The target is a TAL effector repeat-containing protein from Xanthomonas.

Target sequence: GKQWSGARALEALLTKAGELRGPPLQLDTGQLLKIAKRGGVTAVEAVHASRNALTGDPLNLTPAQVVAIASNNGGKQALETVQRLLPVLCQAHGLPPAQVVAIASH

Starting nanobody, numbered sequentially along the chain: EVQLVESGGGLVQPGRSLTLSCAASGFTFSDDVSGWYRQAPGKQRELVAAIIGDFTYYADSVKGRFTISRDNAKNSIYLQMNSLRPEDTALYYCARSGYIGYSGIIVWGQGTQVTVSS

Modelled complex:
């Protein structure tokens, strides 16, 4: 049910917040709540699962950029899209990484 | 040392109320994800209610009957349980998300028993 989806996002926070507060993301509680409220359980899980890939080579996203991408309806999809497309758009087409992140965050 | 201590459990008749309390030492509740879980005999532990900032959440089975709150001055969270039913019988655990440097995923209290019976 719909209320179940919200409860699952908060349960995901309880179980994953300790790791998400640590390296590499070092998210604070406000950032965690923003992801959970705007992106839902799927965004919380996606951020947790991909935290090393998103912040490491070749993507090198900052924690703030990860939060911005994740904290929208469809945030899981946006994170996956960025992982696939950011190297291509930046290397092959000369787009600044910040511009790609801004587009993915909307 | 980080500790969570629950109190307020007991034996009550159906339809009655109880207030559970959870006092924390070694850290503060103010910015963390905190909540109450319960485990009934023969069932998996389930999240009953959670609080972060002004945001609260409740399991469907307790909505409208249970209220979670936080008192930062007393470094405590509470669960007000109204209109108790036999199916609310469980061991209730206070829970908090881990903090930087903590190896566990969730910090747990020892639990307080709530028994709802005629």
């Amino acid at each position: 049910g719909k209320q179940w989806s919200g409860a699952r996002a908060l349960e995901a926070l309880l179980t994953k917040a300790g790791e998400l507060r640590g390296p590499p993301l070092q998210l604070d509680t406000g950032q965690l709540l923003k992801i959970a409220k705007r992106g839902g359980v799927t965004a919380v899980e996606a951020v947790h699962a991909s935290r090393n890939a998103l912040t490491g080579d070749p993507l090198n996203l900052t924690p703030a950029q990860v939060v911005a991408i994740a904290s929208n309806n469809g945030g899981k999809q946006a994170l996956e899209t960025v992982q696939r497309l950011l190297p291509v758009l930046c290397q092959a087409h000369g787009l600044p990484p910040a511009q790609v992140v801004a587009i993915a965050s909307h | 040392e980080v500790q969570l201590v629950e109190s307020g459990g007991g034996l009550v008749q159906p339809g009655r109320s109880l207030t559970l309390s959870c006092a924390a030492s070694g850290f503060t509740f103010s910015d963390d994800v905190s909540g109450w879980y319960r485990q009934a005999p023969g069932k998996q532990r389930e999240l009953v209610a959670a609080i972060i900032g002004d945001f609260t959440y409740y399991a469907d089975s307790v909505k409208g009957r249970f209220t979670i709150s936080r008192d930062n001055a007393k470094n405590s969270i509470y669960l007000q349980m109204n209109s108790l039913r036999p199916e609310d019988t469980a061991l209730y655990y206070c829970a908090r998300s881990g903090y930087i440097g903590y190896s566990g995923i969730i910090v747990w209290g020892q639990g307080t028993q709530v028994t709802v019976s005629s």

All structures and effects on binding are computed with a model, not measured.

The first mutant is Arg96Leu/Ser97Tyr/Gly98Gln, in the nanobody's CDR3 loop. Calculations indicate that it disfavors complex formation relative to the starting design. Originally, Ser97 rests against target Leu14, while Arg96 and Gly98 only graze target Leu14 and Gly18, respectively. The mutant cannot be placed reliably on the target, so its contacts are unknown. Larger side chains at 97 and 98 may crowd the target helix, but no single substitution can be blamed.

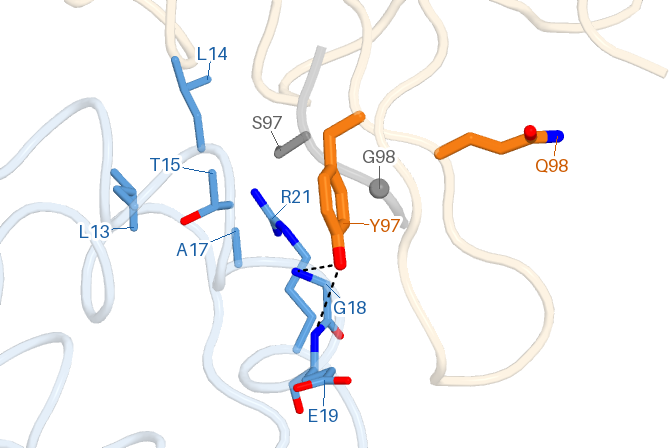
Ser97Tyr and Gly98Gln near target Leu14 and Gly18, with old side chains in gray, new ones in orange and target residues in blue. The close-ups each come from a single predicted structure, whose polar contacts are dashed; only those that persist from model to model count as bonds in the text.

Asp32Tyr/Val33Leu/Ala50Glu alters CDR1 and CDR2. Against the starting design, it is predicted to lose on binding. Before the change, Asp32 forms a salt bridge with target Arg21, Val33 meets target Leu13 and Leu14, and Ala50 meets target Leu10. No dependable bound structure emerges afterward. Removing a charge pair and putting a carboxylate beside a leucine are both plausible costs.

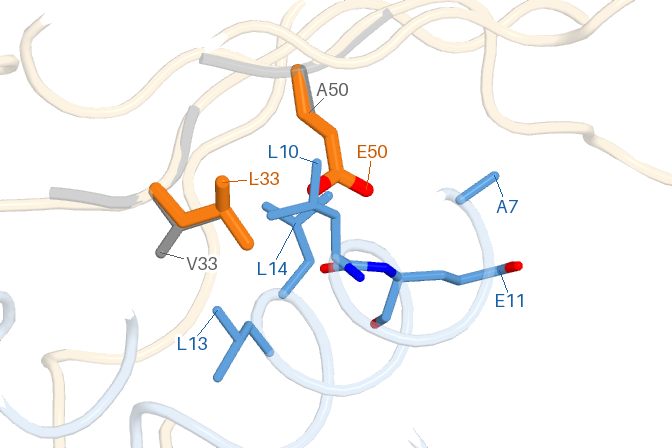
Val33Leu and Ala50Glu, overlaid on the earlier pose, near target Leu10, Leu13 and Leu14.

Following Tyr57Trp in CDR2, the complex shows greatly improved predicted binding. Tyr57 lies against target Ala7 and Leu10. Tryptophan keeps both contacts and also reaches target Trp4, although binder Ile52 loses touch with target Thr29. The larger indole ring probably covers more of this nonpolar patch, shielding it from water. This mutant becomes the best design so far.

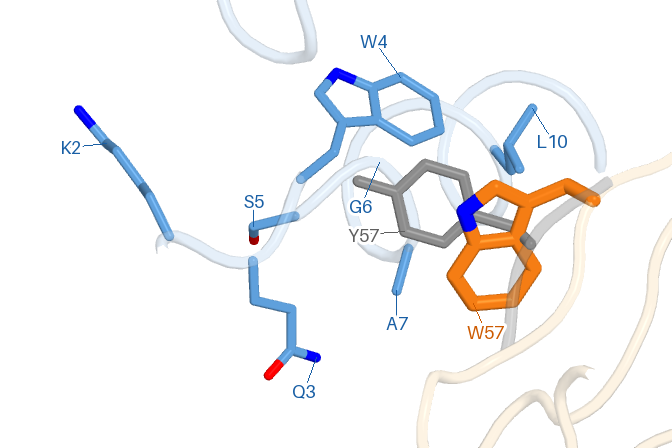
Tyr57Trp beside target Trp4, Ala7 and Leu10.

For Asp31Glu/Ile52Thr/Phe55Tyr, calculations indicate that complex formation is strongly disfavored. In the best design so far, Asp31 of CDR1 makes backbone hydrogen bonds with target Arg21 and Thr29. In CDR2, Ile52 contacts target Leu10 and Leu33, and Phe55 contacts target Leu33 and Lys37. The mutant's placement is uncertain, but both CDR2 substitutions introduce hydroxyl groups, which may be poorly accommodated beside leucines.

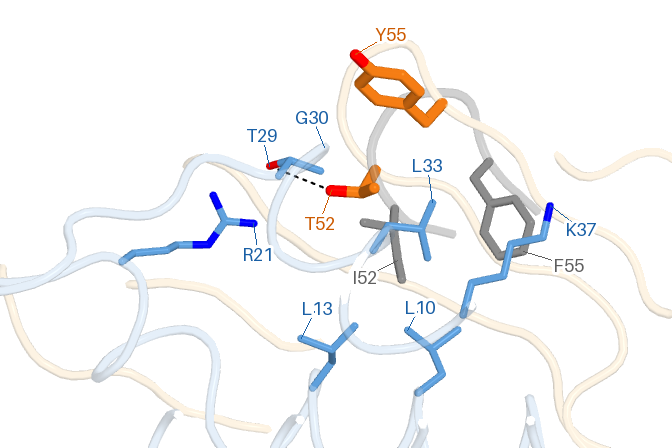
Ile52Thr and Phe55Tyr with target Leu10, Leu33 and Lys37.

Against the best design so far, Asp31Ser/Gly35Asp/Ile52Asn is expected to lose heavily on binding. The model finds no convincing arrangement for this complex. Asparagine replaces the hydrophobic side chain that met target Leu10 and Leu33, and aspartate adds bulk and charge where Gly35 of CDR1 just brushed target Leu14. Burying polar groups without partners is generally costly and could explain the result, though the change at 31 may also contribute.

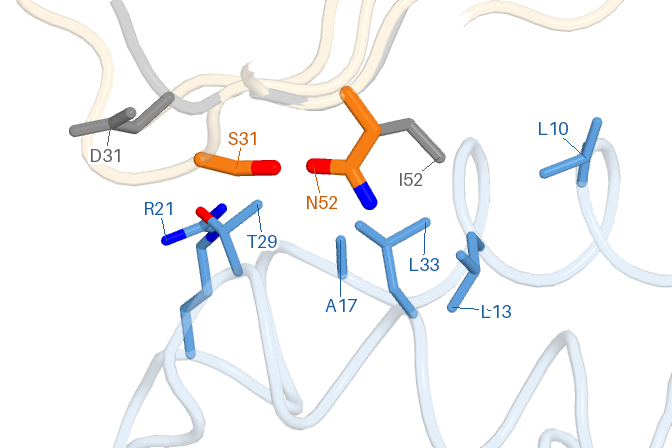
Ile52Asn and Asp31Ser, superimposed on the earlier pose, near target Leu10, Arg21, Thr29 and Leu33.

With Gly104Gln in CDR3, the modelled complex shows severely impaired binding. Gly104 makes only glancing contact with target Glu19, whereas glutamine touches target Thr15 and Lys16 and hydrogen bonds to the backbone of target Leu14. Binder Leu47 and Ser97 also gain contacts, while Asp31 loses its backbone hydrogen bond with target Thr29. These contacts do not explain so large a loss. The loop may need glycine's small size or backbone freedom.

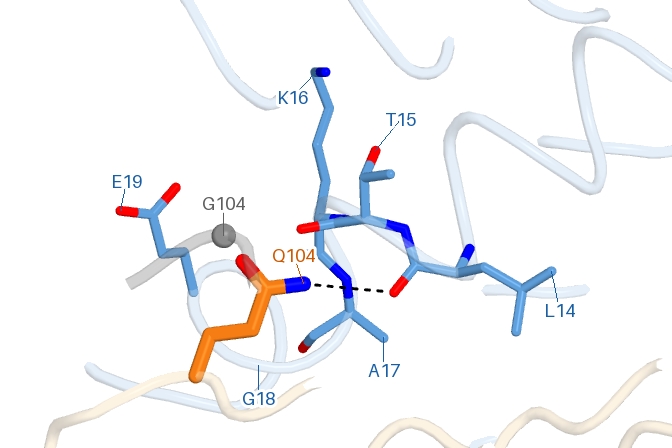
Gly104Gln near target Leu14, Thr15 and Lys16, with the earlier binder overlaid on the new pose.

The next mutant carries Ser97Leu alone, which calculations indicate strongly disfavors complex formation. Serine sits against target Leu14, and leucine might seem a natural partner for that residue, yet the mutant has no well-defined binding position. The likely inference is that the space between CDR3 and the helix suits a small side chain.

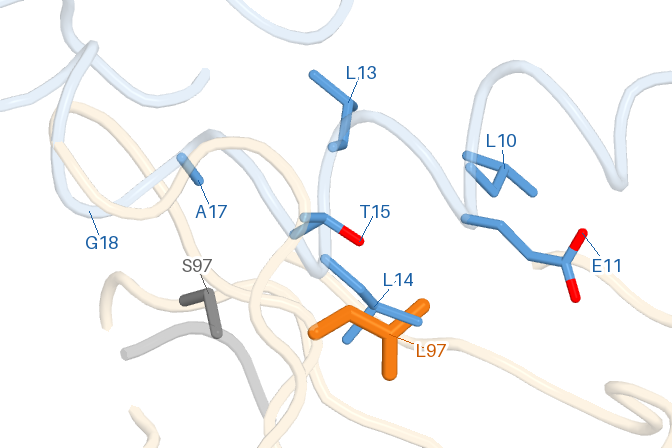
Ser97Leu, placed on the earlier pose, beside target Leu14, Ala17 and Gly18.

Tyr99Arg/Ile106Leu changes two CDR3 positions. Against the best design so far, it is predicted to win on binding. Tyr99 scarcely reaches target Gly18, but arginine lies along target Gly18, Arg21 and Gly22. Leu106 keeps isoleucine's contact with target Leu14 and adds target Thr15. Elsewhere, target Thr29 regains binder Ile52 and loses its backbone hydrogen bond with binder Asp31. A long, flexible arginine may fit well where the target's glycines leave the helix end exposed. Both substitutions are carried forward.

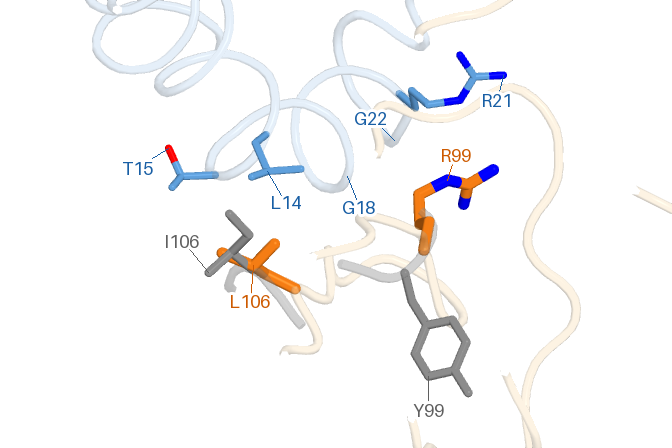
Tyr99Arg and Ile106Leu with target Leu14, Thr15, Gly18, Arg21 and Gly22.

Following Asp31Glu/Phe55Tyr/Arg99Leu, predicted binding is impaired. Glu31 keeps a hydrogen bond to target Thr29 and adds a salt bridge and a backbone hydrogen bond with target Arg21. However, Tyr55 lacks the contact that Phe55 now makes with target Trp4, and Leu99 retains target Arg21 but neither glycine. The lost packing may outweigh the new polar interactions.

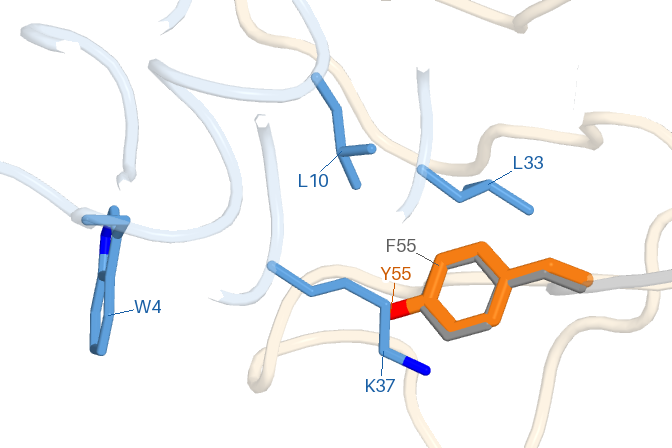
Phe55Tyr among target Trp4, Leu10, Leu33 and Lys37.

Arg99Tyr restores the original residue while retaining Leu106. Calculations indicate that it disfavors complex formation. Tyrosine touches target Arg21 but gives up Gly18 and Gly22, and binder Ile52 and Phe55 lose target Thr29 and Trp4, respectively. This single substitution shows that Arg99 contributes to predicted binding in its own right, probably through its reach across the helix end. Arginine stays.

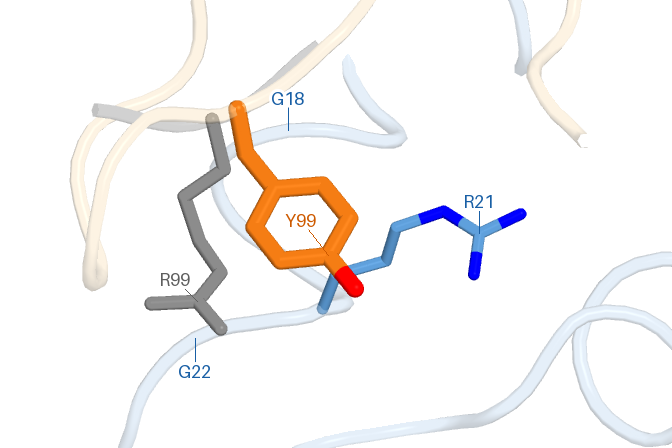
Arg99Tyr beside target Gly18, Arg21 and Gly22.

Compared with the best design so far, Gly53His/Trp57Lys/Gly104Tyr is expected to lose on binding by a wide margin. His53 in CDR2 makes fuller contact with target Thr29 than glycine did, and Tyr104 rests on target Gly18 and Arg21. Lys57 keeps target Ala7 and Leu10 but exchanges Trp4 for Gly6, while binder Arg99 loses both target glycines. Removing the indole and filling position 104 are the likeliest costs, given the earlier single substitutions at those sites.

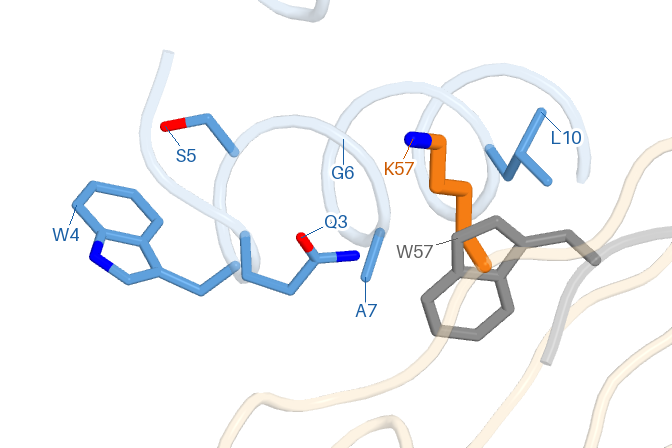
Trp57Lys with target Trp4, Gly6, Ala7 and Leu10.

After Asp31Gln/Trp57Ser, the complex shows weaker computed binding. Gln31 makes backbone hydrogen bonds with target Arg21 and Thr29, where aspartate bonded only to Thr29. Ser57 still touches target Ala7 and Leu10 and adds a hydrogen bond to the Ala7 backbone. Yet binder positions 55 and 57 both lose target Trp4, and Arg99 slips off target Gly18 and Gly22. The added bonds apparently do not replace the coverage of a large aromatic ring.

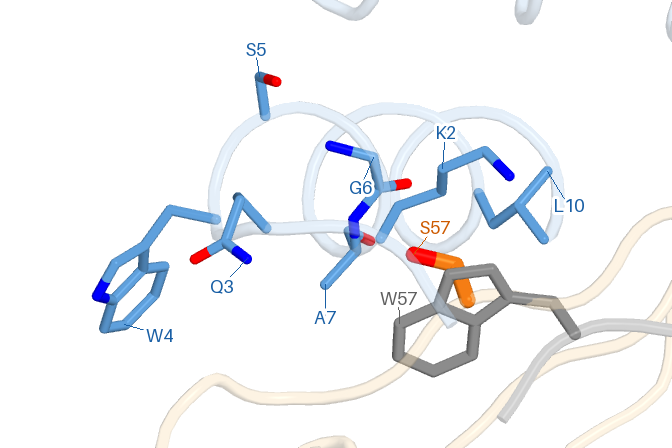
Trp57Ser near target Trp4, Ala7 and Leu10.

According to the calculations, Ile52Leu/Gly104Lys strongly disfavors complex formation. Ile52 contacts target Thr29, Leu32 and Leu33, and the differently branched leucine misses Leu32. Lys104 spreads over target Thr15, Gly18 and Glu19 and hydrogen bonds to the Thr15 backbone, where glycine made hardly any contact. The two effects cannot be separated, but the result again fits a need for glycine at 104.

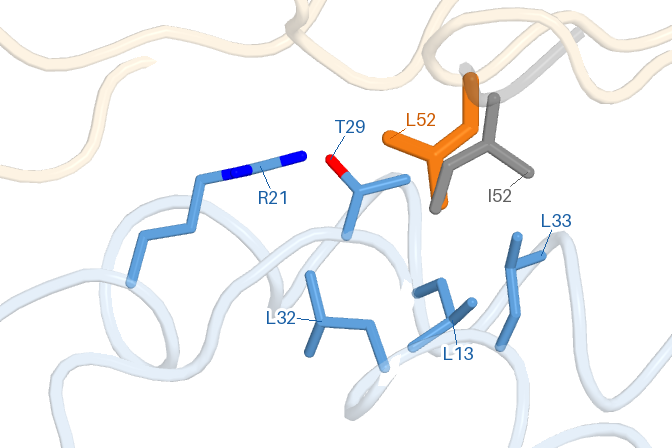
Ile52Leu beside target Thr29, Leu32 and Leu33.

Thr56Lys/Tyr102Gly/Ser103Arg alters one position in CDR2 and two in CDR3. Against the best design so far, it is predicted to win on binding. None of the new residues contacts the target consistently, and Tyr102's contact with target Pro23 disappears. The gains lie elsewhere: binder Val33 reaches target Ala17, and Arg99 hydrogen bonds to the backbone of target Gly18. A shift in loop shape may be responsible, although the contacts do not reveal which substitution matters. All three are carried forward.

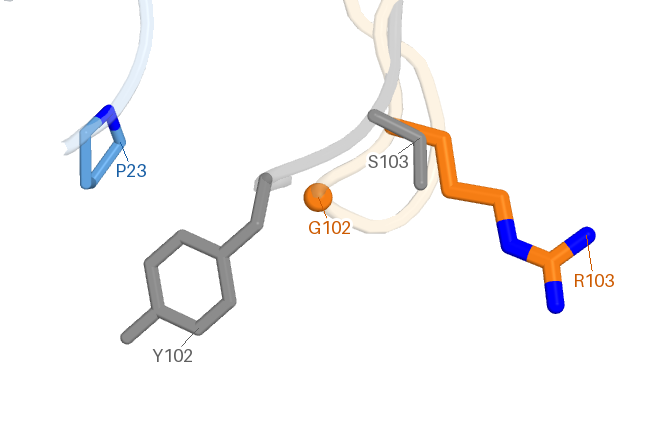
Tyr102Gly and Ser103Arg with target Pro23.

Following Phe55Tyr/Ser97Ile, the modelled complex shows impaired binding. Tyr55 meets target Leu33 and Lys37 just as phenylalanine does. Ile97 touches target Gly18 but cannot make serine's side-chain hydrogen bond to that backbone. Binder Arg99 also loses its hold on target Gly18 and Arg21, and gains such as a salt bridge between binder Arg103 and target Glu19 do not compensate. Bulk at 97 may displace the neighboring part of the loop.

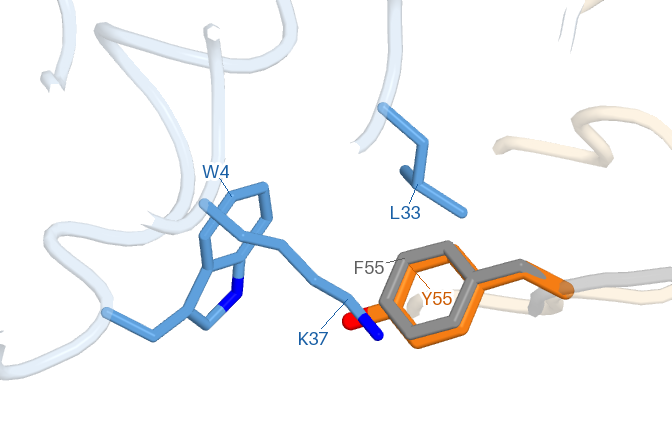
Phe55Tyr near target Trp4, Leu33 and Lys37.

For Gly98Pro in CDR3, calculations indicate that complex formation is disfavored. Glycine lightly touches target Gly18, while proline has no lasting contact. Next to it, Arg99 loses target Gly18 and Gly22, including the backbone hydrogen bond, and its positive charge ends up close to that of target Arg21. Proline's constrained backbone probably redirects the arginine.

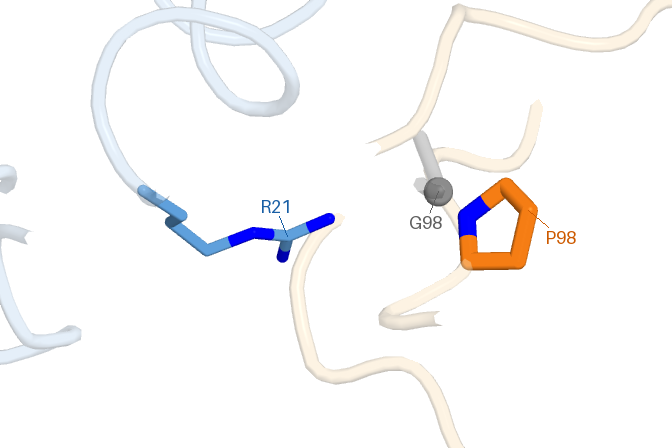
Gly98Pro with target Arg21.

The best design overall carries Thr56Lys/Tyr57Trp/Tyr99Arg/Tyr102Gly/Ser103Arg/Ile106Leu. Its interface is modelled with confidence, and its predicted binding is far better than that of the starting nanobody.

Final sequence: EVQLVESGGGLVQPGRSLTLSCAASGFTFSDDVSGWYRQAPGKQRELVAAIIGDFKWYADSVKGRFTISRDNAKNSIYLQMNSLRPEDTALYYCARSGRIGGRGILVWGQGTQVTVSS

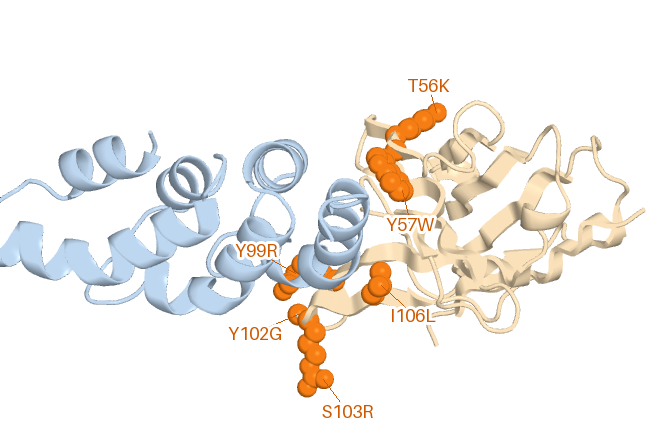
The whole final complex, with the target in pale blue, the binder in pale orange and side chains that differ from the start as orange spheres.

The predictions favor a binder that covers the target's helical leucines with nonpolar side chains. Binder Val33, Leu106 and the framework residues Tyr37 and Leu47 gather around target Leu14, while binder Ile52 and Phe55 cover target Leu33. Position 57 does best with a large aromatic ring over target Ala7 and Leu10. Tryptophan there also reaches target Trp4 in earlier models, though not steadily in the final one. At the helix end, the predictions favor a small hydrogen bond donor at binder position 97 and a long arginine at 99, both bonding to the backbone of target Gly18.

They argue against bulk at binder position 97, proline at 98 and replacement of Gly104. Polar residues at 35, 50 or 52 and tyrosine at 55 also look unfavorable, although these appear only alongside other substitutions. An added hydrogen bond or salt bridge is no assurance of better predicted binding, especially when existing packing or the placement of CDR3 is disturbed along with it.